# Tuning a minibinder against a Maricaulis hemerythrin-domain protein

The target is a hemerythrin HHE cation binding domain-containing protein from Maricaulis, and the sequence used may represent just one domain of it.

Target sequence: MFQDVDAFDHDEQALFSALDTALQDGLASPTGRSAYHRAMAALDQLVEDREERLYSPLAADPLTRDYISRLDGQIHGVSGRIDILRTHIELGLMSASENHADLDASLLRLVRQLRARFRREAVLIPVYAGWLDRSANLTEAAL

The binding site lay mainly on helices, running from target V47 and E51, past D72, H76 and D83, to L91 and M94. The starting design was a 65-residue minibinder that faced this surface chiefly with its second helix.

Starting sequence: LEELIKAFRETLIKYLEAKKEYKEVSKRPESGEVIHRRRKLKFAIGKGARTLALLAYAIVKAILA

The predicted pose of the binder on its target:
């Protein structure tokens, strides 16, 4: 559950395990392509879950809002590069004439950008833990 | 082919409206609501751009087939 701090590491580990398989098997192979698509589905789910359970509540709270605003500025460029790399890989996979070695290099760059993004997001882990603790205490005090 | 063109048109309309709203929201004073909406629009814009690129390629391939 995203209300558990440990869930952040678990979701990232599953994503990067699929990406490692895609890199090992290569995008020229069916298993490598299958692993890539699993990774992108996992990434989309992870991003959506974090948006709903991490970013939205912290942005709504005046005590934590500035952390979200600063993080958005810091990861704006990385997020754009991730989108470009995904598009390049997926267009290449649709093309019969694409050089798969080039796509494998692009996949490696994508993995590096994802690690950079999640390293920056990790700053929010202690912020989120503190937010959960304050929210739980306020609920109990109101009883 | 017809379904691909329909999907492209629908995606393009949503993409362009999201870009317009992103610009308008970015003019407002920063708040939790503004941050939340801008993040959702940024996600939609990125996904929309990627989807349009893939649909455009698929349409060209279908025409040239």
């Amino acid at each position: 559950m995203f209300q558990d701090v440990d869930a952040f590491d678990h979701d990232e580990q599953a994503l990067f395990s699929a990406l490692d398989t895609a890199l090992q098997d290569g995008l020229a192979s069916p298993t490598g392509r299958s692993a890539y698509h699993r990774a992108m589905a996992a990434l989309d789910q992870l991003v959506e879950d974090r948006e709903e359970r991490l970013y939205s509540p912290l942005a709504a709270d005046p005590l934590t809002r500035d952390y979200i605003s600063r993080l958005d500025g810091q990861i704006h460029g990385v997020s754009g590069r991730i989108d470009i790399l995904r598009t390049h890989i997926e267009l290449g996979l649709m093309s019969a004439s694409e050089n798969h070695a080039d796509l494998d290099a692009s996949l490696l760059r994508l993995v590096r950008q994802l690690r950079a993004r999640f390293r920056r997001e990790a700053v929010l882990i202690p912020v989120y833990a503190g937010w959960l603790d304050r929210s739980a205490n306020l609920t109990e005090a109101a009883l | 082919l017809e379904e691909l063109i329909k999907a492209f048109r629908e995606t393009l309309i949503k993409y362009l409206e999201a870009k317009k709203e992103y610009k308008e929201v970015s003019k407002r004073p920063e708040s939790g609501e503004v941050i939340h909406r801008r993040r959702k629009l940024k996600f939609a814009i990125g996904k929309g751009a990627r989807t349009l690129a893939l649909l455009a390629y698929a349409i060209v391939k279908a025409i040239l087939a």

All structures were modelled, and each gain, loss or preservation of binding was computed rather than measured. Every trial changed the parent sequence, meaning the best design up to that point. Changed residues always belong to the binder, and their contact partners to the target.

## Trial 1: E2->R/A53->H

Binder E2, in the first helix, had no stable partner, while A53, in the second, grazed target T87 and L91. Replacing them with arginine and histidine was disfavored by the calculation, and no reliable bound arrangement emerged. Histidine may have been too bulky for that spot, although the charge reversal at position 2 could also have mattered.

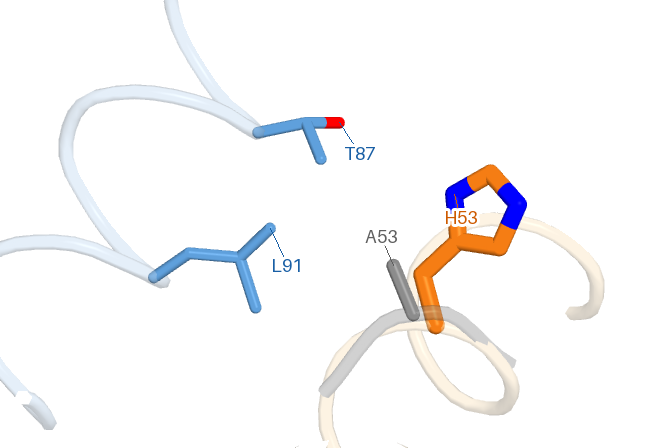
A53->H beside target T87 and L91, with the old side chain in gray, the new one in orange and target residues in blue. Throughout, dashed lines are the polar contacts of just the one model drawn; some don't hold up in repeat predictions, and the text doesn't count them.

## Trial 2: H36->Q/F43->V/R50->Y

Along the second helix, H36 brushed target S56 and F43 rested against V47. R50 formed a salt bridge with D83 and lay against T87 and the similarly charged R86. The triple change was inferior by the score and could not be placed with confidence. Tyrosine cannot form that salt bridge, which offers one possible explanation.

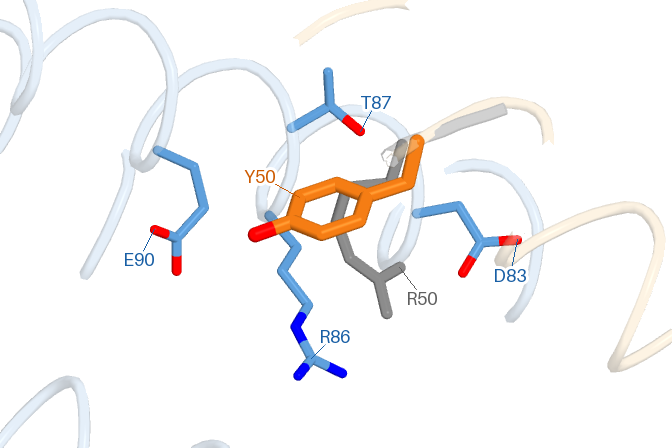
R50->Y with target D83, R86, T87 and E90.

## Trial 3: R50->K/L54->M

Lysine kept the positive charge that R50 presented to target D83, and methionine replaced a leucine nestled against E90, L91 and M94. The calculation disfavored the pair, leaving the binding mode uncertain. Both changes were conservative, so side-chain shape may matter here as well as charge and hydrophobicity.

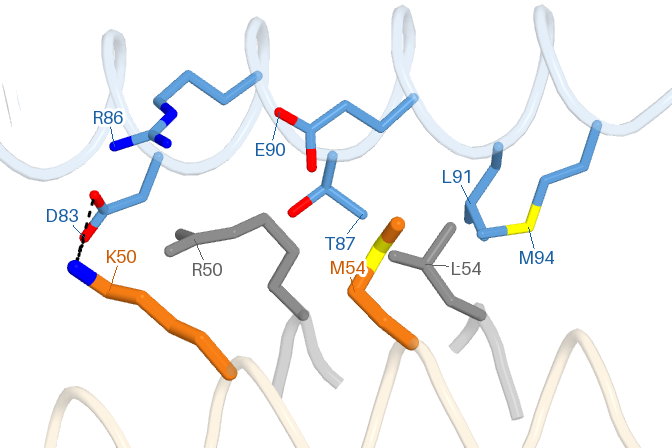
R50->K/L54->M with target D83, R86, T87, E90, L91 and M94.

## Trial 4: R50->K/Y57->H

The same lysine was combined with histidine in place of Y57, whose ring lay on target L91, M94 and S95. This variant was also inferior by the score, with no dependable model of the complex. Two setbacks sharing K50 suggested that arginine's broad guanidinium group was useful, though lysine was never tested alone.

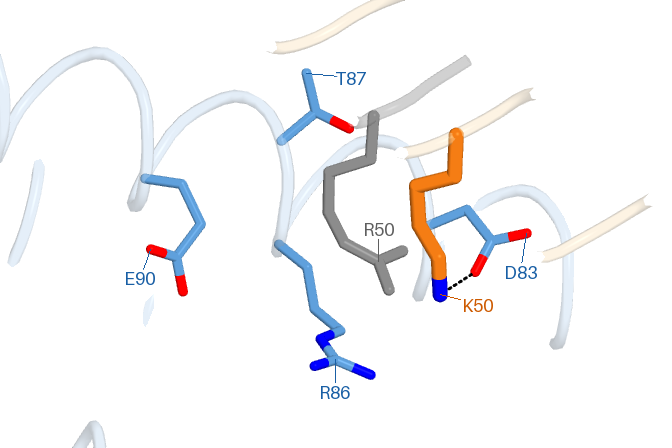
R50->K near target D83, R86, T87 and E90.

## Trial 5: H36->L/K42->R/G46->R

In the parent sequence, H36 only skimmed target S56, K42 hydrogen-bonded to H76, and G46 scarcely reached D83. The calculation strongly favored their replacements, and all three entered the parent sequence.

L36 settled against target S56 and A59, while R42 formed a salt bridge with D72. R46 hydrogen-bonded to H76, including its backbone, lay along S79 and D83, and paired with the charge of D83. Two nearly idle positions had gained real contacts, which probably helped, but this trial could not apportion the credit.

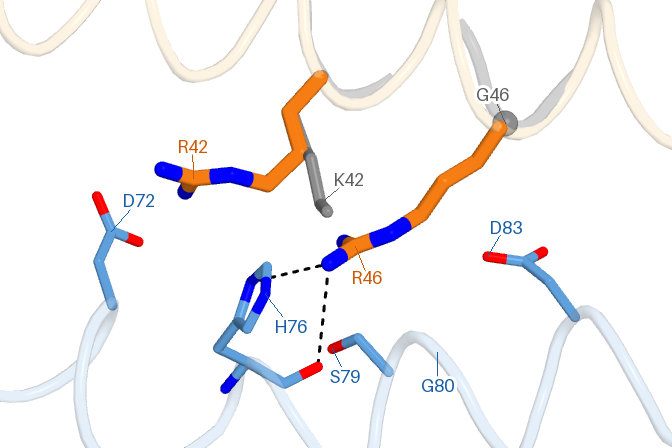
G46->R/K42->R with target D72, H76, S79, G80 and D83.

## Trial 6: E30->T/L54->E

E30, in a binder loop, hydrogen-bonded to target S69, and L54 covered E90, L91 and M94. With threonine and glutamate in their places, the design was far inferior by the score and lacked a credible bound structure. A carboxylate at position 54 would have faced two nonpolar side chains and another negative charge, a likely mismatch.

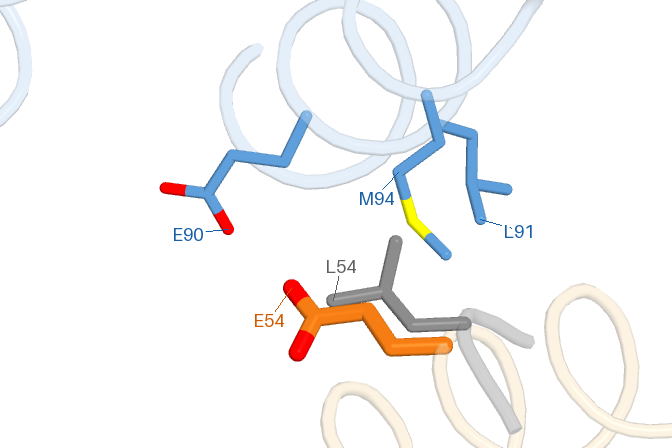
L54->E facing target E90, L91 and M94.

## Trial 7: A53->T/K61->Q

A53 made only glancing contact with target T87 and L91, while K61, farther along the helix, hydrogen-bonded to the backbone of M94. The two changes were favored by the calculation and carried forward.

T53 fitted against T87 and L91, whereas Q61 kept no lasting contact. Threonine plausibly filled a small gap without the bulk of the histidine tried earlier, although a contribution from Q61 could not be excluded.

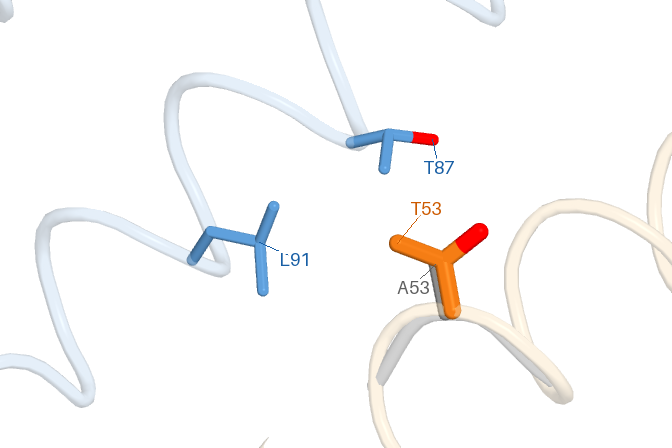
A53->T beside target T87 and L91.

## Trial 8: L36->P/R39->Y

Binder L36 now touched target Y55, S56 and A59. R39 lay against Y55 and made salt bridges to both E51 and D72, despite the positive R117 nearby. Introducing proline and tyrosine was heavily disfavored by the calculation, and the binder had no convincing placement. Proline tends to disrupt helices and tyrosine removed the bridging charge, so either could have been responsible.

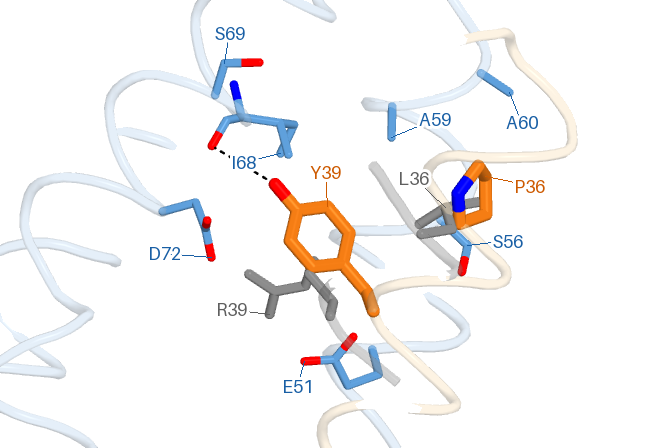
R39->Y/L36->P with target E51, S56, A59, I68 and D72.

## Trial 9: L36->H/F43->R

Position 36 returned to histidine, giving up the leucine that lay on target Y55, S56 and A59. Arginine replaced F43, which touched V47 and E51. By the score, the result was much inferior.

R43 formed a salt bridge with E51, but H36 merely grazed S56. Binder I35 also lost its packing on target I68, and R39 its packing on D72. Loosening around position 36 seemed the likelier cause.

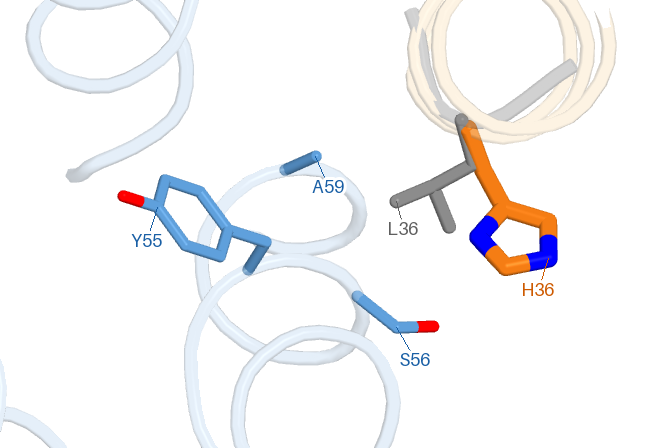
L36->H near target Y55, S56 and A59.

## Trial 10: L36->H/R46->G

Both positions reverted to their starting residues, removing L36 from the target's Y55, S56 and A59 and R46 from H76, S79 and D83. The calculation disfavored this by a wide margin.

H36 only brushed E51 and S56, and G46 hardly met D83. Binder R42 gained contact with target H76, but apparently could not compensate. At least one of L36 and R46 therefore seemed important to the predicted binding.

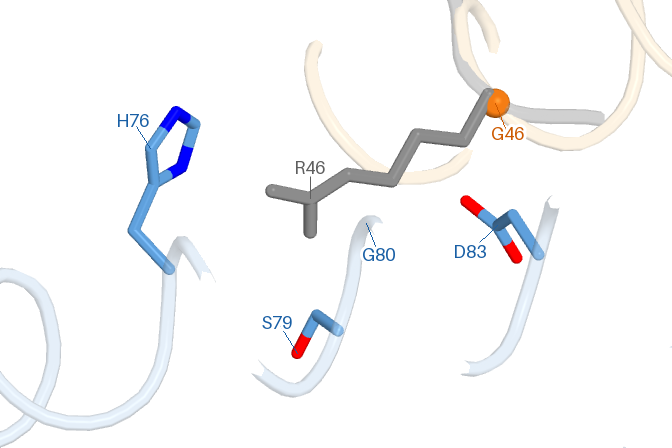
R46->G with target H76, S79, G80 and D83.

## Trial 11: F43->R/L64->N

Arginine again replaced the phenylalanine lying on target V47 and E51, this time with L36 intact. L64, near the binder's C-terminus and without a regular partner, became asparagine. This design was superior by the score and became the parent sequence.

R43 lay against E51 and formed a salt bridge with it, while N64 made no steady contact. The new charge pair was the more obvious explanation, though it was not isolated. The result also pointed to H36 as the problem in trial 9, showing how one change can mask another.

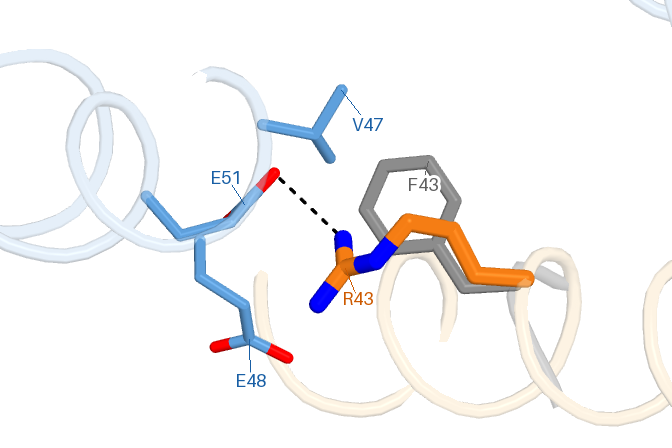
F43->R with target V47, E48 and E51.

## Trial 12: E30->P/R39->W/L54->K

These changes affected three separate contacts: E30 with target S69, R39 with E51 and D72, and L54 with E90, L91 and M94. They were sharply disfavored by the calculation, which yielded no trustworthy complex. Tryptophan could not replace the two salt bridges, lysine brought charge to a largely nonpolar patch, and proline constrained the loop. Any of these might have contributed.

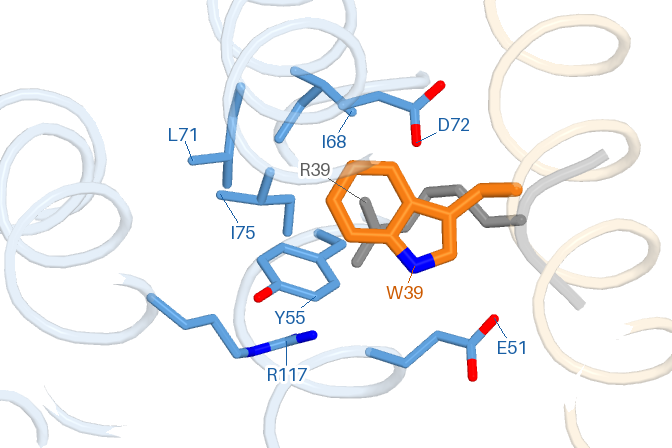
R39->W among target E51, Y55, I68, D72 and R117.

## Trial 13: L36->N/R46->Y

Asparagine replaced the leucine on target Y55, S56 and A59, and tyrosine replaced the arginine spanning H76, S79 and D83. The variant proved markedly inferior by the score.

N36 touched S56 and hydrogen-bonded to its backbone. Y46 kept a hydrogen bond to H76, though not the backbone one, and lay on G80 and D83. Binder I35 traded target I68 for A59, and L54 lost M94. The new contacts probably could not make up for leucine's nonpolar coverage and arginine's charge.

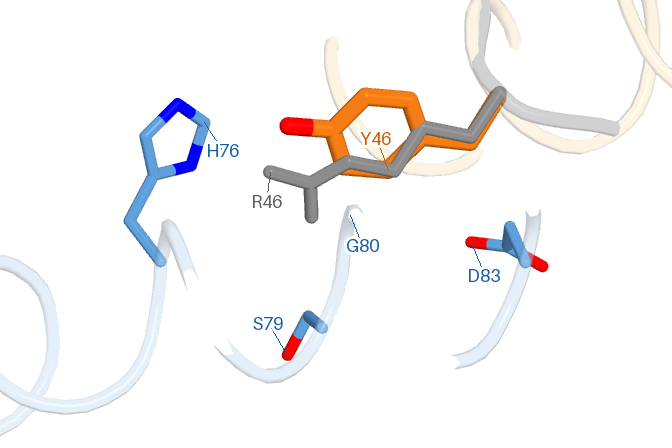
R46->Y with target H76, S79, G80 and D83.

## Trial 14: I35->F/R39->Q

I35 sat against target R65 and I68, one helical turn from R39 and its salt bridges to E51 and D72. The calculation strongly disfavored phenylalanine and glutamine here.

F35 reached Y55, A59, I68 and D72, while Q39 touched E51 and hydrogen-bonded to D72. Binder E30 lost its bond to target S69, and L36 shifted from Y55 and A59 toward E52. The larger ring may have displaced its neighbors, and neutral glutamine could not reproduce the charge pairing.

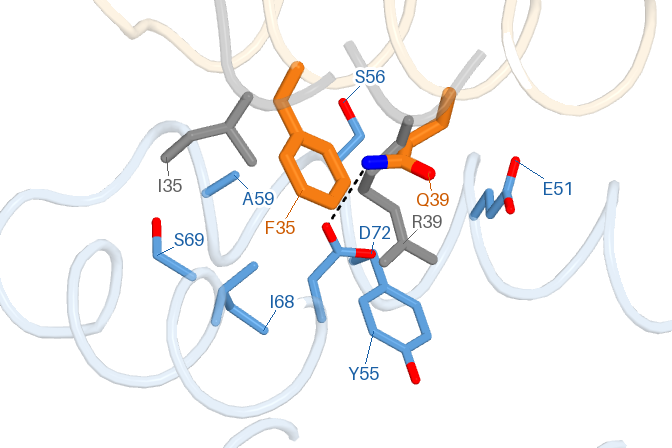
I35->F/R39->Q with target E51, Y55, A59, I68 and D72.

## Trial 15: E30->S/Y57->F

Serine shortened the loop residue bonded to target S69, and phenylalanine removed the hydroxyl from the ring on L91, M94 and S95. The design was about equal by the score, so the parent sequence was retained.

S30 had no stable contact, and F57 kept all three partners, although binder L54 lost target M94. Unless opposing effects cancelled, both the S69 hydrogen bond and the tyrosine hydroxyl were dispensable.

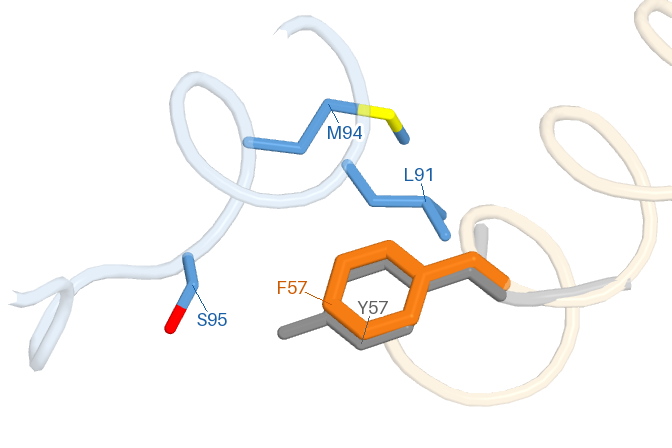
Y57->F against target L91, M94 and S95.

## Trial 16: S31->Q/L36->Q/A58->L

Loop residue S31 skimmed target R65, L36 covered Y55, S56 and A59, and A58 just reached M94. The three replacements were greatly disfavored by the calculation.

Q31 remained marginal and L58 gained packing on M94. Q36 touched only S56, bonding to its backbone, while binder I35 lost target I68 and R46 lost S79. As with asparagine and histidine, a polar residue at position 36 was the leading suspect.

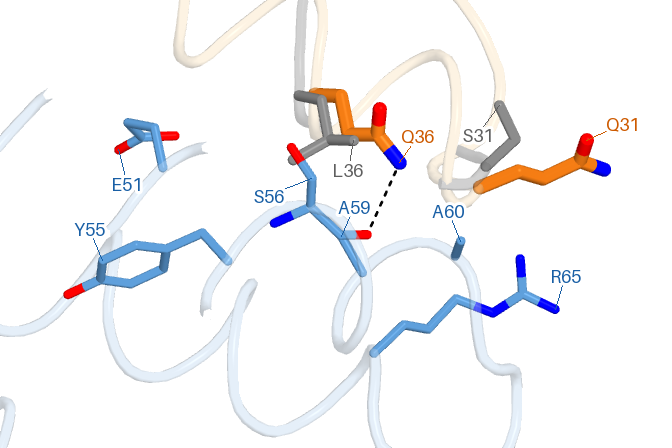
L36->Q/S31->Q with target Y55, S56, A59 and R65.

## Trial 17: R50->E/Y57->M

Glutamate reversed the charge paired with target D83, and methionine replaced the ring on L91, M94 and S95. The score rated this variant far inferior, and its bound position remained unresolved. Repulsion from D83 may have outweighed any attraction to R86, and losing the ring could have added to the cost.

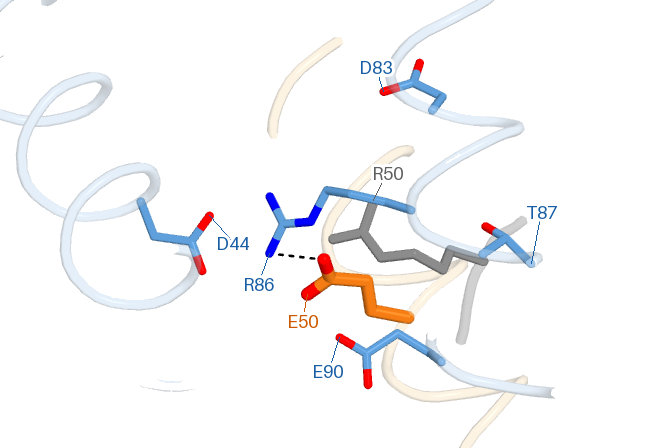
R50->E near target D83, R86, T87 and E90.

## Trial 18: R43->Y/T53->G

R43 formed a salt bridge with target E51, and T53 fitted against T87 and L91. Exchanging them for tyrosine and glycine was heavily disfavored by the calculation.

Y43 lay on V47, much as the original phenylalanine had, and G53 barely reached L91. The lost charge pair, the emptied space and glycine's weak helix preference were all plausible causes.

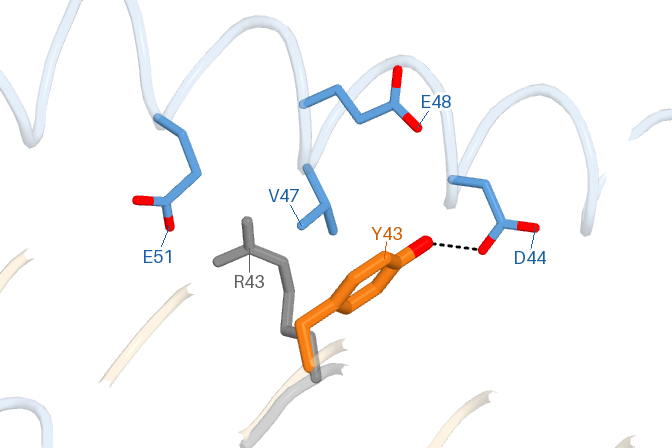
R43->Y with target D44, V47, E48 and E51.

## The resulting design

The best design came from trial 11 and carried H36->L/K42->R/F43->R/G46->R/A53->T/K61->Q/L64->N. It was far superior to the start by the score, with a confidently predicted interface.

Final sequence: LEELIKAFRETLIKYLEAKKEYKEVSKRPESGEVILRRRKLRRAIRKGARTLTLLAYAIVQAINA

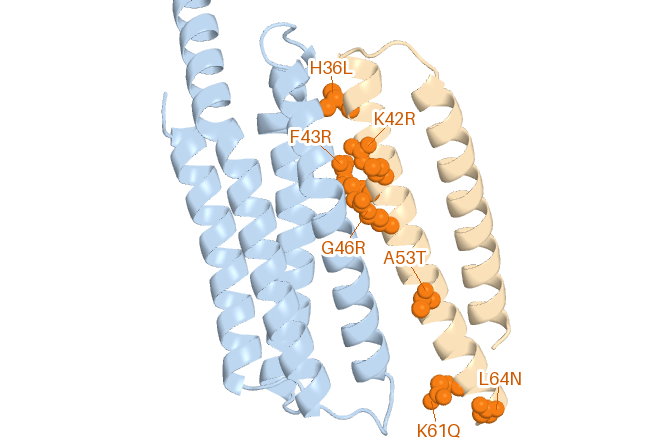
The final complex, with the target in pale blue, the binder in pale orange and side chains that differ from the start as orange spheres.

## What this target wants from a binder

The predictions favor a helix with a positively charged middle and nonpolar contacts at both ends. In the middle, they favor arginines at binder positions 39, 42, 43, 46 and 50. R39 bridged target E51 and D72, R42 paired with D72, R43 with E51 and R50 with D83, while R46 hydrogen-bonded to H76.

At one end, they favor binder I35 against target R65 and I68, and L36 against Y55, S56 and A59. At the other, they favor a modest side chain such as T53 against target T87 and L91, L54 against E90, L91 and M94, and a tyrosine or phenylalanine ring at position 57. The loop's hydrogen bond to target S69 appeared optional.

The predictions argue against polar residues or proline at binder position 36, charge at 54, histidine or glycine at 53, and replacing R39, R43, R46 or R50, even with lysine in the case of R50. Because every trial combined changes, these preferences remain inferences about computed binding.